Researcher: The target is a DUF4440 domain-containing protein from Bacteroidota.

Target sequence: MKTILTIAAILFAFAAHAQTAAEKEILDLSKAKFRWQIERKVDSLADMFDDNLVFVHSNGMTSDKQKTLDGLRNGFPIYNTTDVKEASVRFFGKTAVLIGQAYFELTMNNARSSYNLVYTEVYQKTGKKWKLIVRQAASLPPSPTK

Starting minibinder: GDDDDDGNPAADDARLAELQRQMDALAELNDRASRRLERVEAAGPSGANEAEAARLRQTMRDIHDEMFEVYSEEYLRLLRKKERREQ

Computed backbone of the complex, before any changes:
Amino acid sequence: MKTILTIAAILFAFAAHAQTAAEKEILDLSKAKFRWQIERKVDSLADMFDDNLVFVHSNGMTSDKQKTLDGLRNGFPIYNTTDVKEASVRFFGKTAVLIGQAYFELTMNNARSSYNLVYTEVYQKTGKKWKLIVRQAASLPPSPTK
Amino acid sequence: GDDDDDGNPAADDARLAELQRQMDALAELNDRASRRLERVEAAGPSGANEAEAARLRQTMRDIHDEMFEVYSEEYLRLLRKKERREQ
């Protein structure tokens, strides 16, 4: 009886540690993505983007992987800052769904603007690597004047 | 494919320059909004100042949307086409 309970406790602790490590991996990858966008590390982004990526902008327009990377190469947009306020991850087998909120400051053709966005990032594990397959953002409602 | 077409480079370059001029005009409107936003924020918080700042920020986002929706796809296509010619 004690041996069975000890083995079960070890297995439970190992499973909880593995889930926490997987969550951290996705959170770290998402933070790296924002850093690479600011640094314009196009090759790093290309490596983490799935070839069938769908990138849905907060205005509803969609871009594929090529258009997203071409935009970044040419400053459409330039990511000046990204300030992540919160993010959480859920797993569905080999799919991870991250929901986050962040402030962005972007520049496009020397025109600067700010965004307060809620976003979903969907990652899929193929072999040992996670790749971004979908990103969709929406603008938060206008803040009430107080 | 169509992206490799050497077509009429002079017409392509003229179109590219026109798109650039149109986006530069939008950038000037954005800069005016940005300078006004700075003055409104420097004047301190009030209900009127916060409402005006929100309107100015929305104007600046609308300008980004117009650049992105109307100009950036054709502009980027022509720019990439020109860069391939010059390699």

Modeller: All structures and binding outcomes here are predictions, with no affinity measurements behind them.

Researcher: What does Phe68→Met do in the binder's second helix?

Modeller: Predicted binding is reduced. Phenylalanine lies against the target's His57, Met61 and Met108, whereas methionine keeps the two methionines but misses His57. A broad ring probably fills this patch better than a flexible chain.

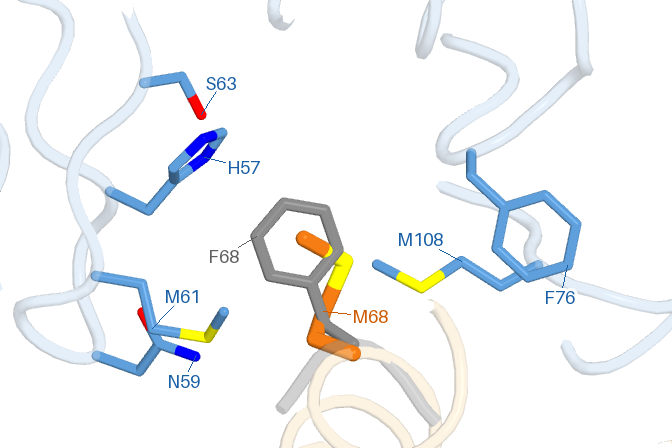
Phe68→Met near target His57, Met61 and Met108, with the old side chain gray, the new one orange and target residues blue. Here and below, any dashes link polar atoms that lie close in one sampled model; the text follows the consensus of the predictions, so the two can differ.

Researcher: And Asn30→Gly, in the first helix?

Modeller: It scores far below the current lead, the starting design. Asparagine touches target Ala111 and hydrogen-bonds to the Arg112 backbone, while glycine holds no lasting contact. Its flexibility may also weaken the helix.

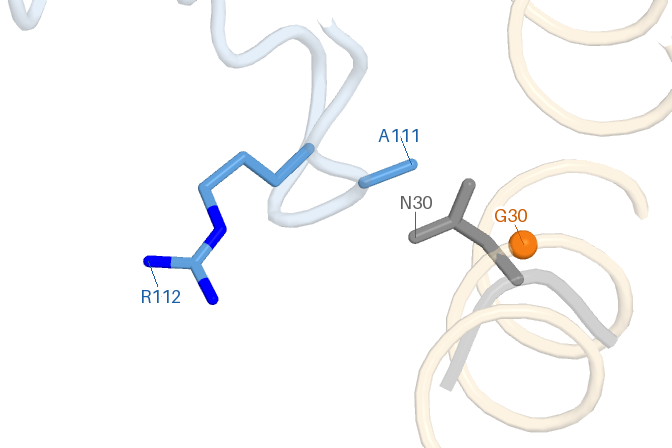
Asn30→Gly with target Ala111 and Arg112.

Researcher: How does Tyr75→Asn fare in the second helix?

Modeller: Predicted binding is greatly reduced. Tyrosine rests against Phe76 in a target loop, and the small, polar asparagine finds no steady partner. Binder Tyr71 gains a hydrogen bond to target Asn74, but that apparently cannot offset the lost aromatic contact.

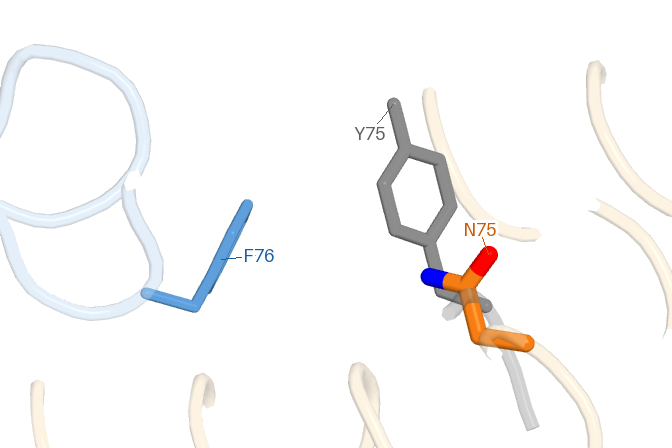
Tyr75→Asn with target Phe76.

Researcher: What about Met67→Ala, on the same helix?

Modeller: That is computed to be strongly unfavorable. Methionine reaches the target's Met108, Asn109 and Ala111, while alanine only grazes its Phe76. The binder's Gln20 and Asp24 also lose their hydrogen bonds to Asn109, suggesting that the long nonpolar chain helps seat this loop.

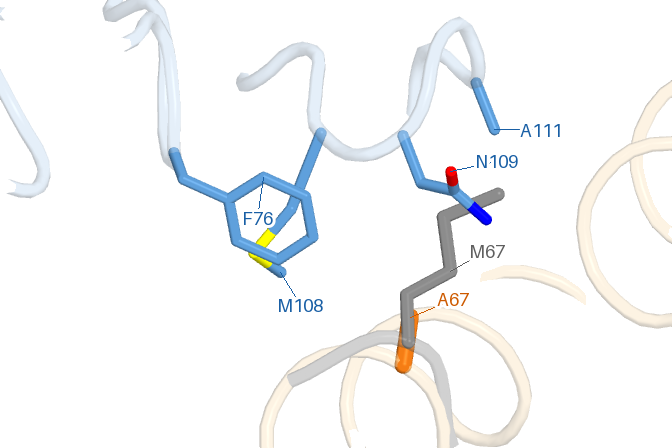
Met67→Ala with target Phe76, Met108, Asn109 and Ala111.

Researcher: What happens with Arg61→Gln, earlier in that helix?

Modeller: Predicted binding is essentially unchanged, so arginine stays. Glutamine preserves the hydrogen bond to the target's Ser114 backbone and the contact with Tyr115, though a backbone hydrogen bond with Ser113 goes. The positive charge seems dispensable.

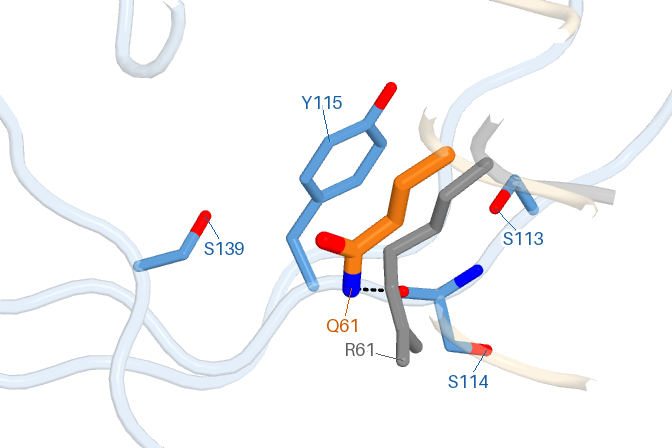
Arg61→Gln with target Ser113, Ser114 and Tyr115.

Researcher: And Arg61→Leu?

Modeller: This scores far below the current lead. Leucine still meets target Tyr115, but the hydrogen bonds with Ser113 and Ser114 are both gone. Since glutamine manages without Ser113, the likelier cost is that leucine's side chain cannot donate a bond to the Ser114 backbone.

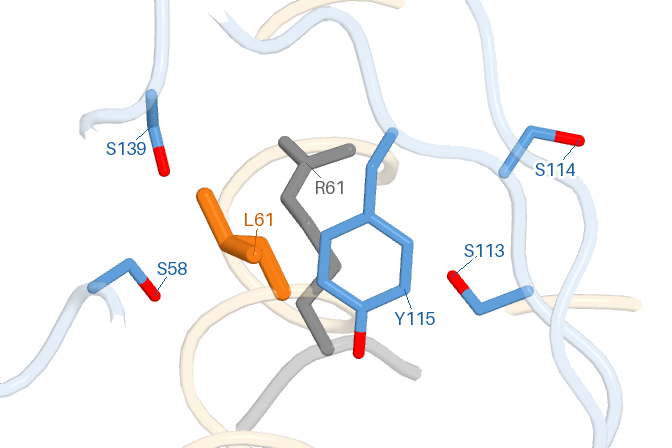
Arg61→Leu with target Ser113, Ser114 and Tyr115.

Researcher: What comes of His64→Ile, in the middle of the second helix?

Modeller: Predicted binding is reduced. Histidine nestles among target residues from Leu106 to Tyr115, hydrogen-bonding to Tyr115 and the Ala111 backbone. Isoleucine retains only nonpolar contact with Met108, Ala111 and Ser113. Although other binder residues gain contacts with Arg112, the site appears to prefer a flat ring with polar atoms.

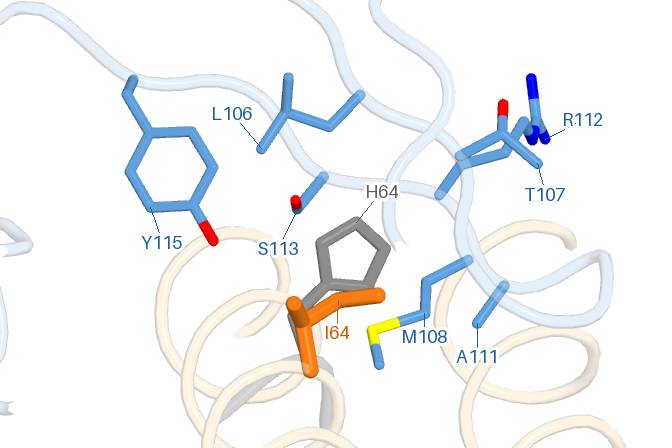
His64→Ile with target Leu106, Met108, Ala111, Ser113 and Tyr115.

Researcher: How does Asn30→Asp compare?

Modeller: It is computed to be highly unfavorable. Aspartate hardly reaches target Ala111 and loses the bond to the Arg112 backbone. It has asparagine's shape but, like glycine, lacks a side-chain hydrogen-bond donor, which may explain both results.

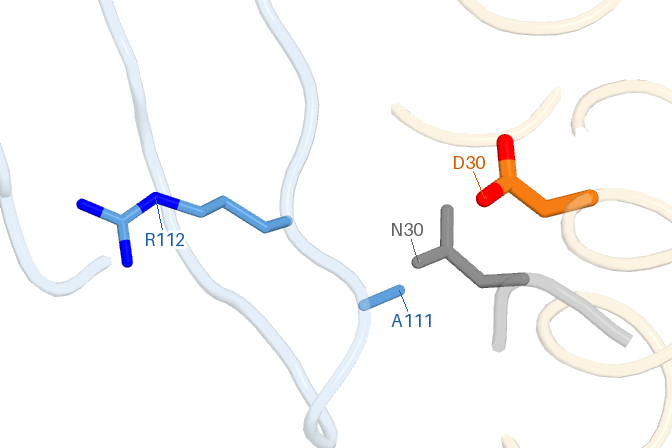
Asn30→Asp with target Ala111 and Arg112.

Researcher: What does Ala27→Val do in the first helix?

Modeller: Predicted binding is sharply reduced. Alanine just brushes target Asn109 and Ala111, and valine brushes only Asn109. However, the binder's Gln20, Met23 and Asp24 all lose their hydrogen bonds to Asn109. The branched side chain probably crowds the loop away from them.

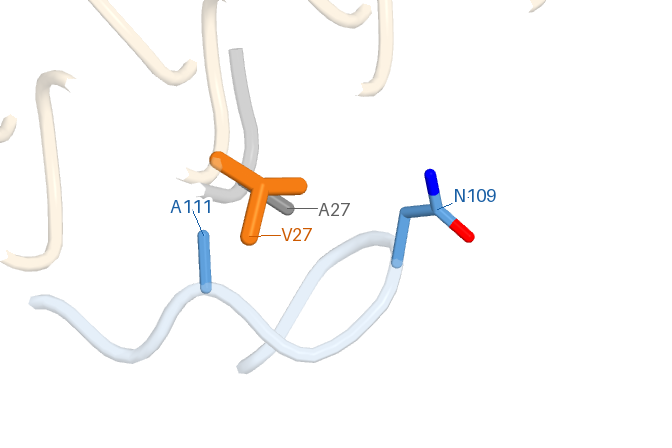
Ala27→Val with target Asn109 and Ala111.

Researcher: And Arg57→Phe, in the second helix?

Modeller: The design scores well below the current lead. Arginine only skims target Ser113 and Ser114, and phenylalanine sits more firmly against Ser114. Elsewhere, binder Gln20 and Met67 lose target Asn109, and binder Phe68 loses target Met61. The rigid ring may shift the whole binder, trading distant contacts for a local one.

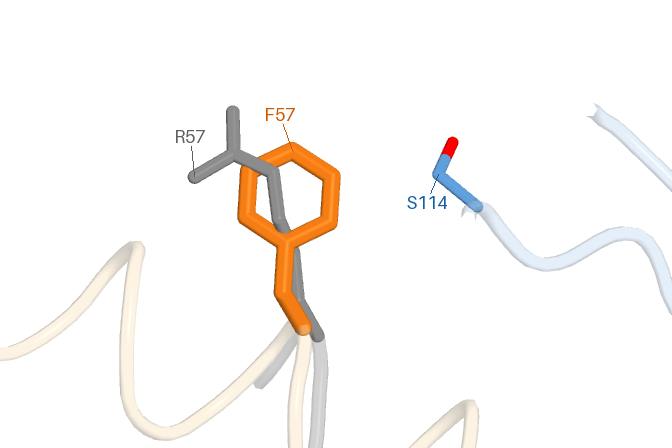
Arg57→Phe with target Ser114.

Researcher: What about Tyr75→Arg?

Modeller: It is computed to be unfavorable, though less so than asparagine here. Arginine gives up target Phe76 but forms a salt bridge with Asp70 and a hydrogen bond to Asn74. These seem to repay only part of the lost ring contact.

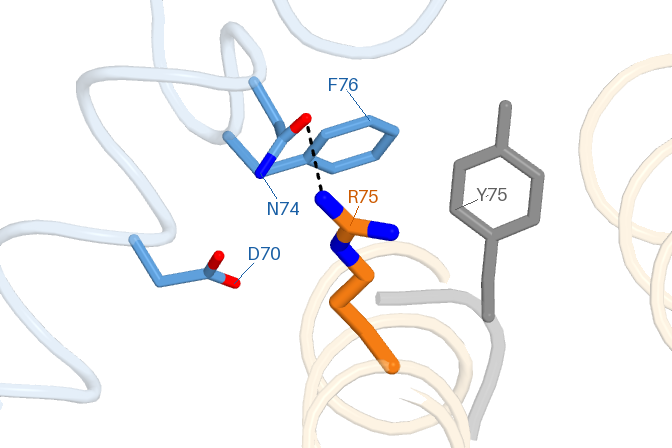
Tyr75→Arg with target Asp70, Asn74 and Phe76.

Researcher: How does Met60→Lys fare in the second helix?

Modeller: Predicted binding is improved, and this becomes the current lead. Methionine scarcely meets target Arg112 and Ser113. Lysine hydrogen-bonds to the Arg112 backbone, lies along Ser113 and makes a backbone hydrogen bond with it. Binder Asn30 and His64 also gain bonds to Ser113, while Arg61 loses its own. A long chain ending in a donor plausibly suits this exposed strand.

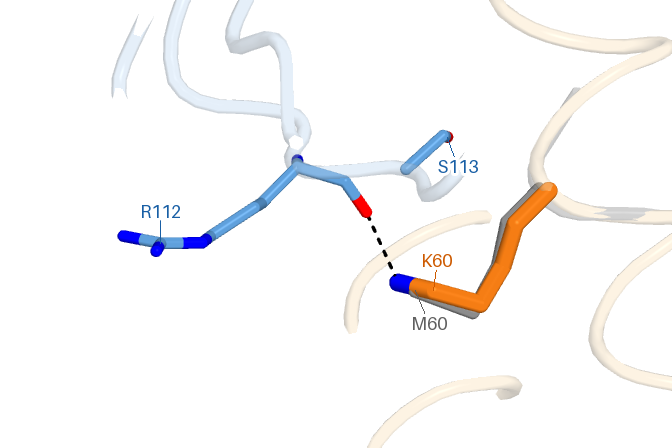
Met60→Lys with target Arg112 and Ser113.

Researcher: With Lys60 in place, what does Glu69→Tyr do on that helix?

Modeller: It scores above the current lead and replaces it. Both side chains contact target Met61, though an aromatic ring may suit methionine better than a carboxylate does. Binder Tyr71 gains contacts with target Gly71 and Asn74, while binder Asn30 loses its bond to Arg112, Tyr75 leaves Phe76 and Leu76 leaves Asn74. With so much rearranged, the contacts do not single out a cause.

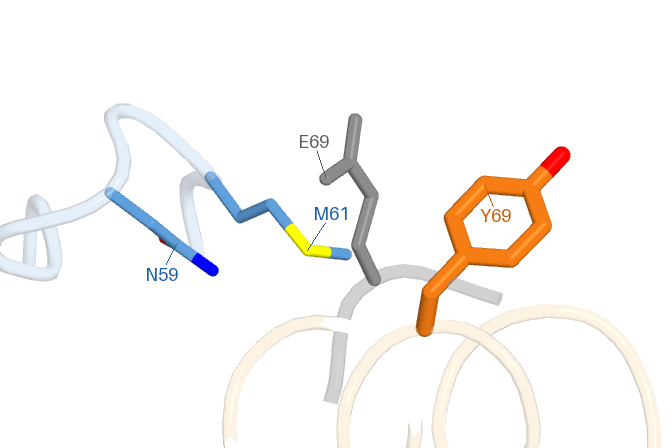
Glu69→Tyr with target Asn59 and Met61.

Researcher: And Arg80→Lys, late in the second helix?

Modeller: Predicted binding is about the same, so the current lead keeps Arg80 alongside Lys60 and Tyr69. Lysine maintains the salt bridge to target Asp70 and also rests against that residue. Either positive side chain appears to serve.

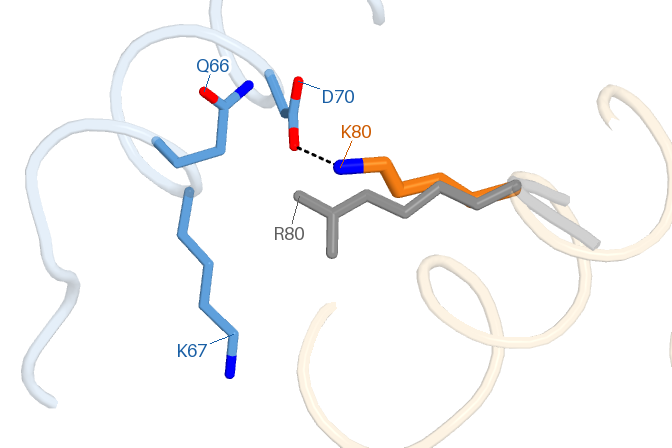
Arg80→Lys with target Gln66, Lys67 and Asp70.

Researcher: What happens with Arg61→Asp?

Modeller: Predicted binding is greatly reduced. Aspartate keeps contact with target Tyr115 but loses the Ser114 backbone bond, and binder His64 loses its bond to Ser113. Together with glutamine and leucine, this points to a need for a long hydrogen-bond donor.

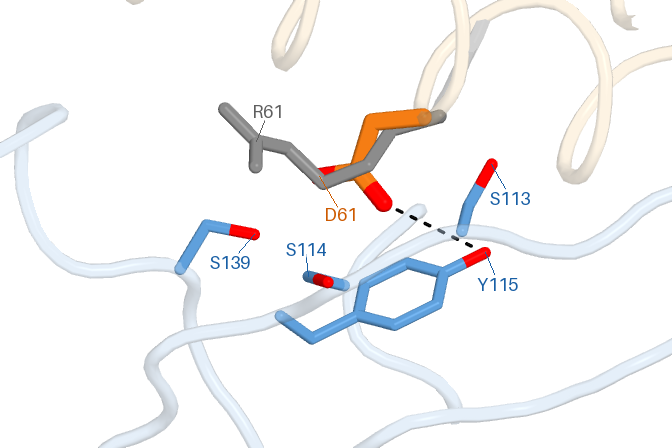
Arg61→Asp with target Ser113, Ser114 and Tyr115.

Researcher: What about Asp24→His, in the first helix?

Modeller: That is computed to be very unfavorable. Aspartate hydrogen-bonds to target Asn109, whereas histidine makes only glancing contact, and binder Gln20 loses its bond there too. The bulkier ring probably fits poorly where a compact acceptor meets the amide.

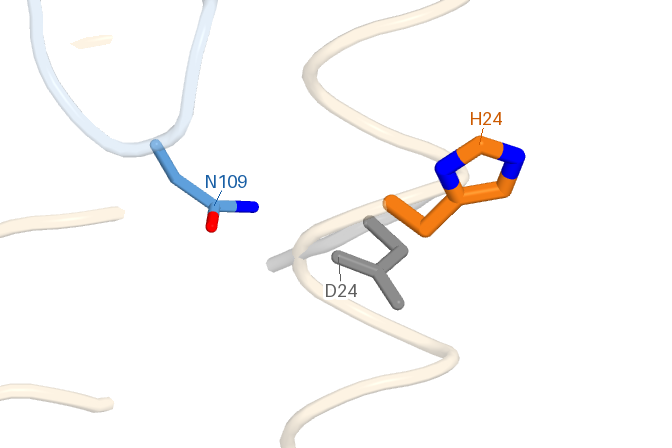
Asp24→His with target Asn109.

Researcher: Which design is best overall?

Modeller: The one carrying Met60→Lys + Glu69→Tyr. It scores above the starting design, and its interface is predicted with confidence.

Final sequence: GDDDDDGNPAADDARLAELQRQMDALAELNDRASRRLERVEAAGPSGANEAEAARLRQTKRDIHDEMFYVYSEEYLRLLRKKERREQ

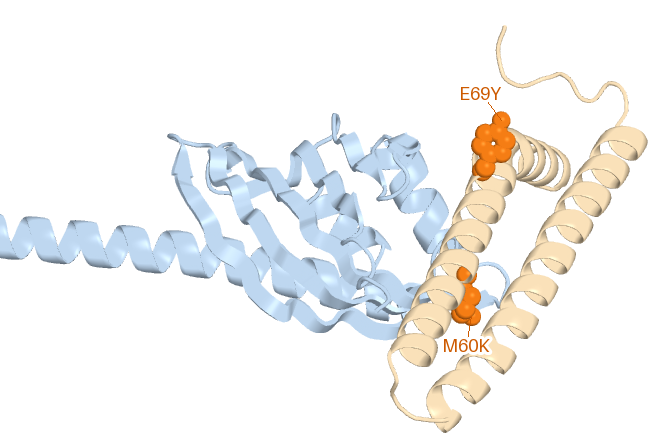
The final complex, with the target pale blue, the binder pale orange and side chains that differ from the start as orange spheres.

Researcher: What does this target want from a binder?

Modeller: The predictions favor hydrogen bonds along the target's Asn109 to Tyr115 stretch. The binder's Gln20, Asp24 and Met23 backbone hold Asn109, with a small Ala27 apparently leaving room. Asn30, Lys60 and arginine or glutamine at 61 offer donors to the strand beyond, and His64 combines close fit with hydrogen bonding.

Beside these, the predictions favor large nonpolar or aromatic binder residues: Met67 and Phe68 against target Met108, and Tyr69 against target Met61. Tyrosine is the preferred residue tried at 75, although binder Tyr71 covers target Phe76 in the final model. Position 80 takes either arginine or lysine opposite target Asp70.

They disfavor added bulk at binder positions 24 and 27, phenylalanine at 57, side chains without a donor at 30, 61 or 64, shortening Met67, and removing the rings at 68 or 75.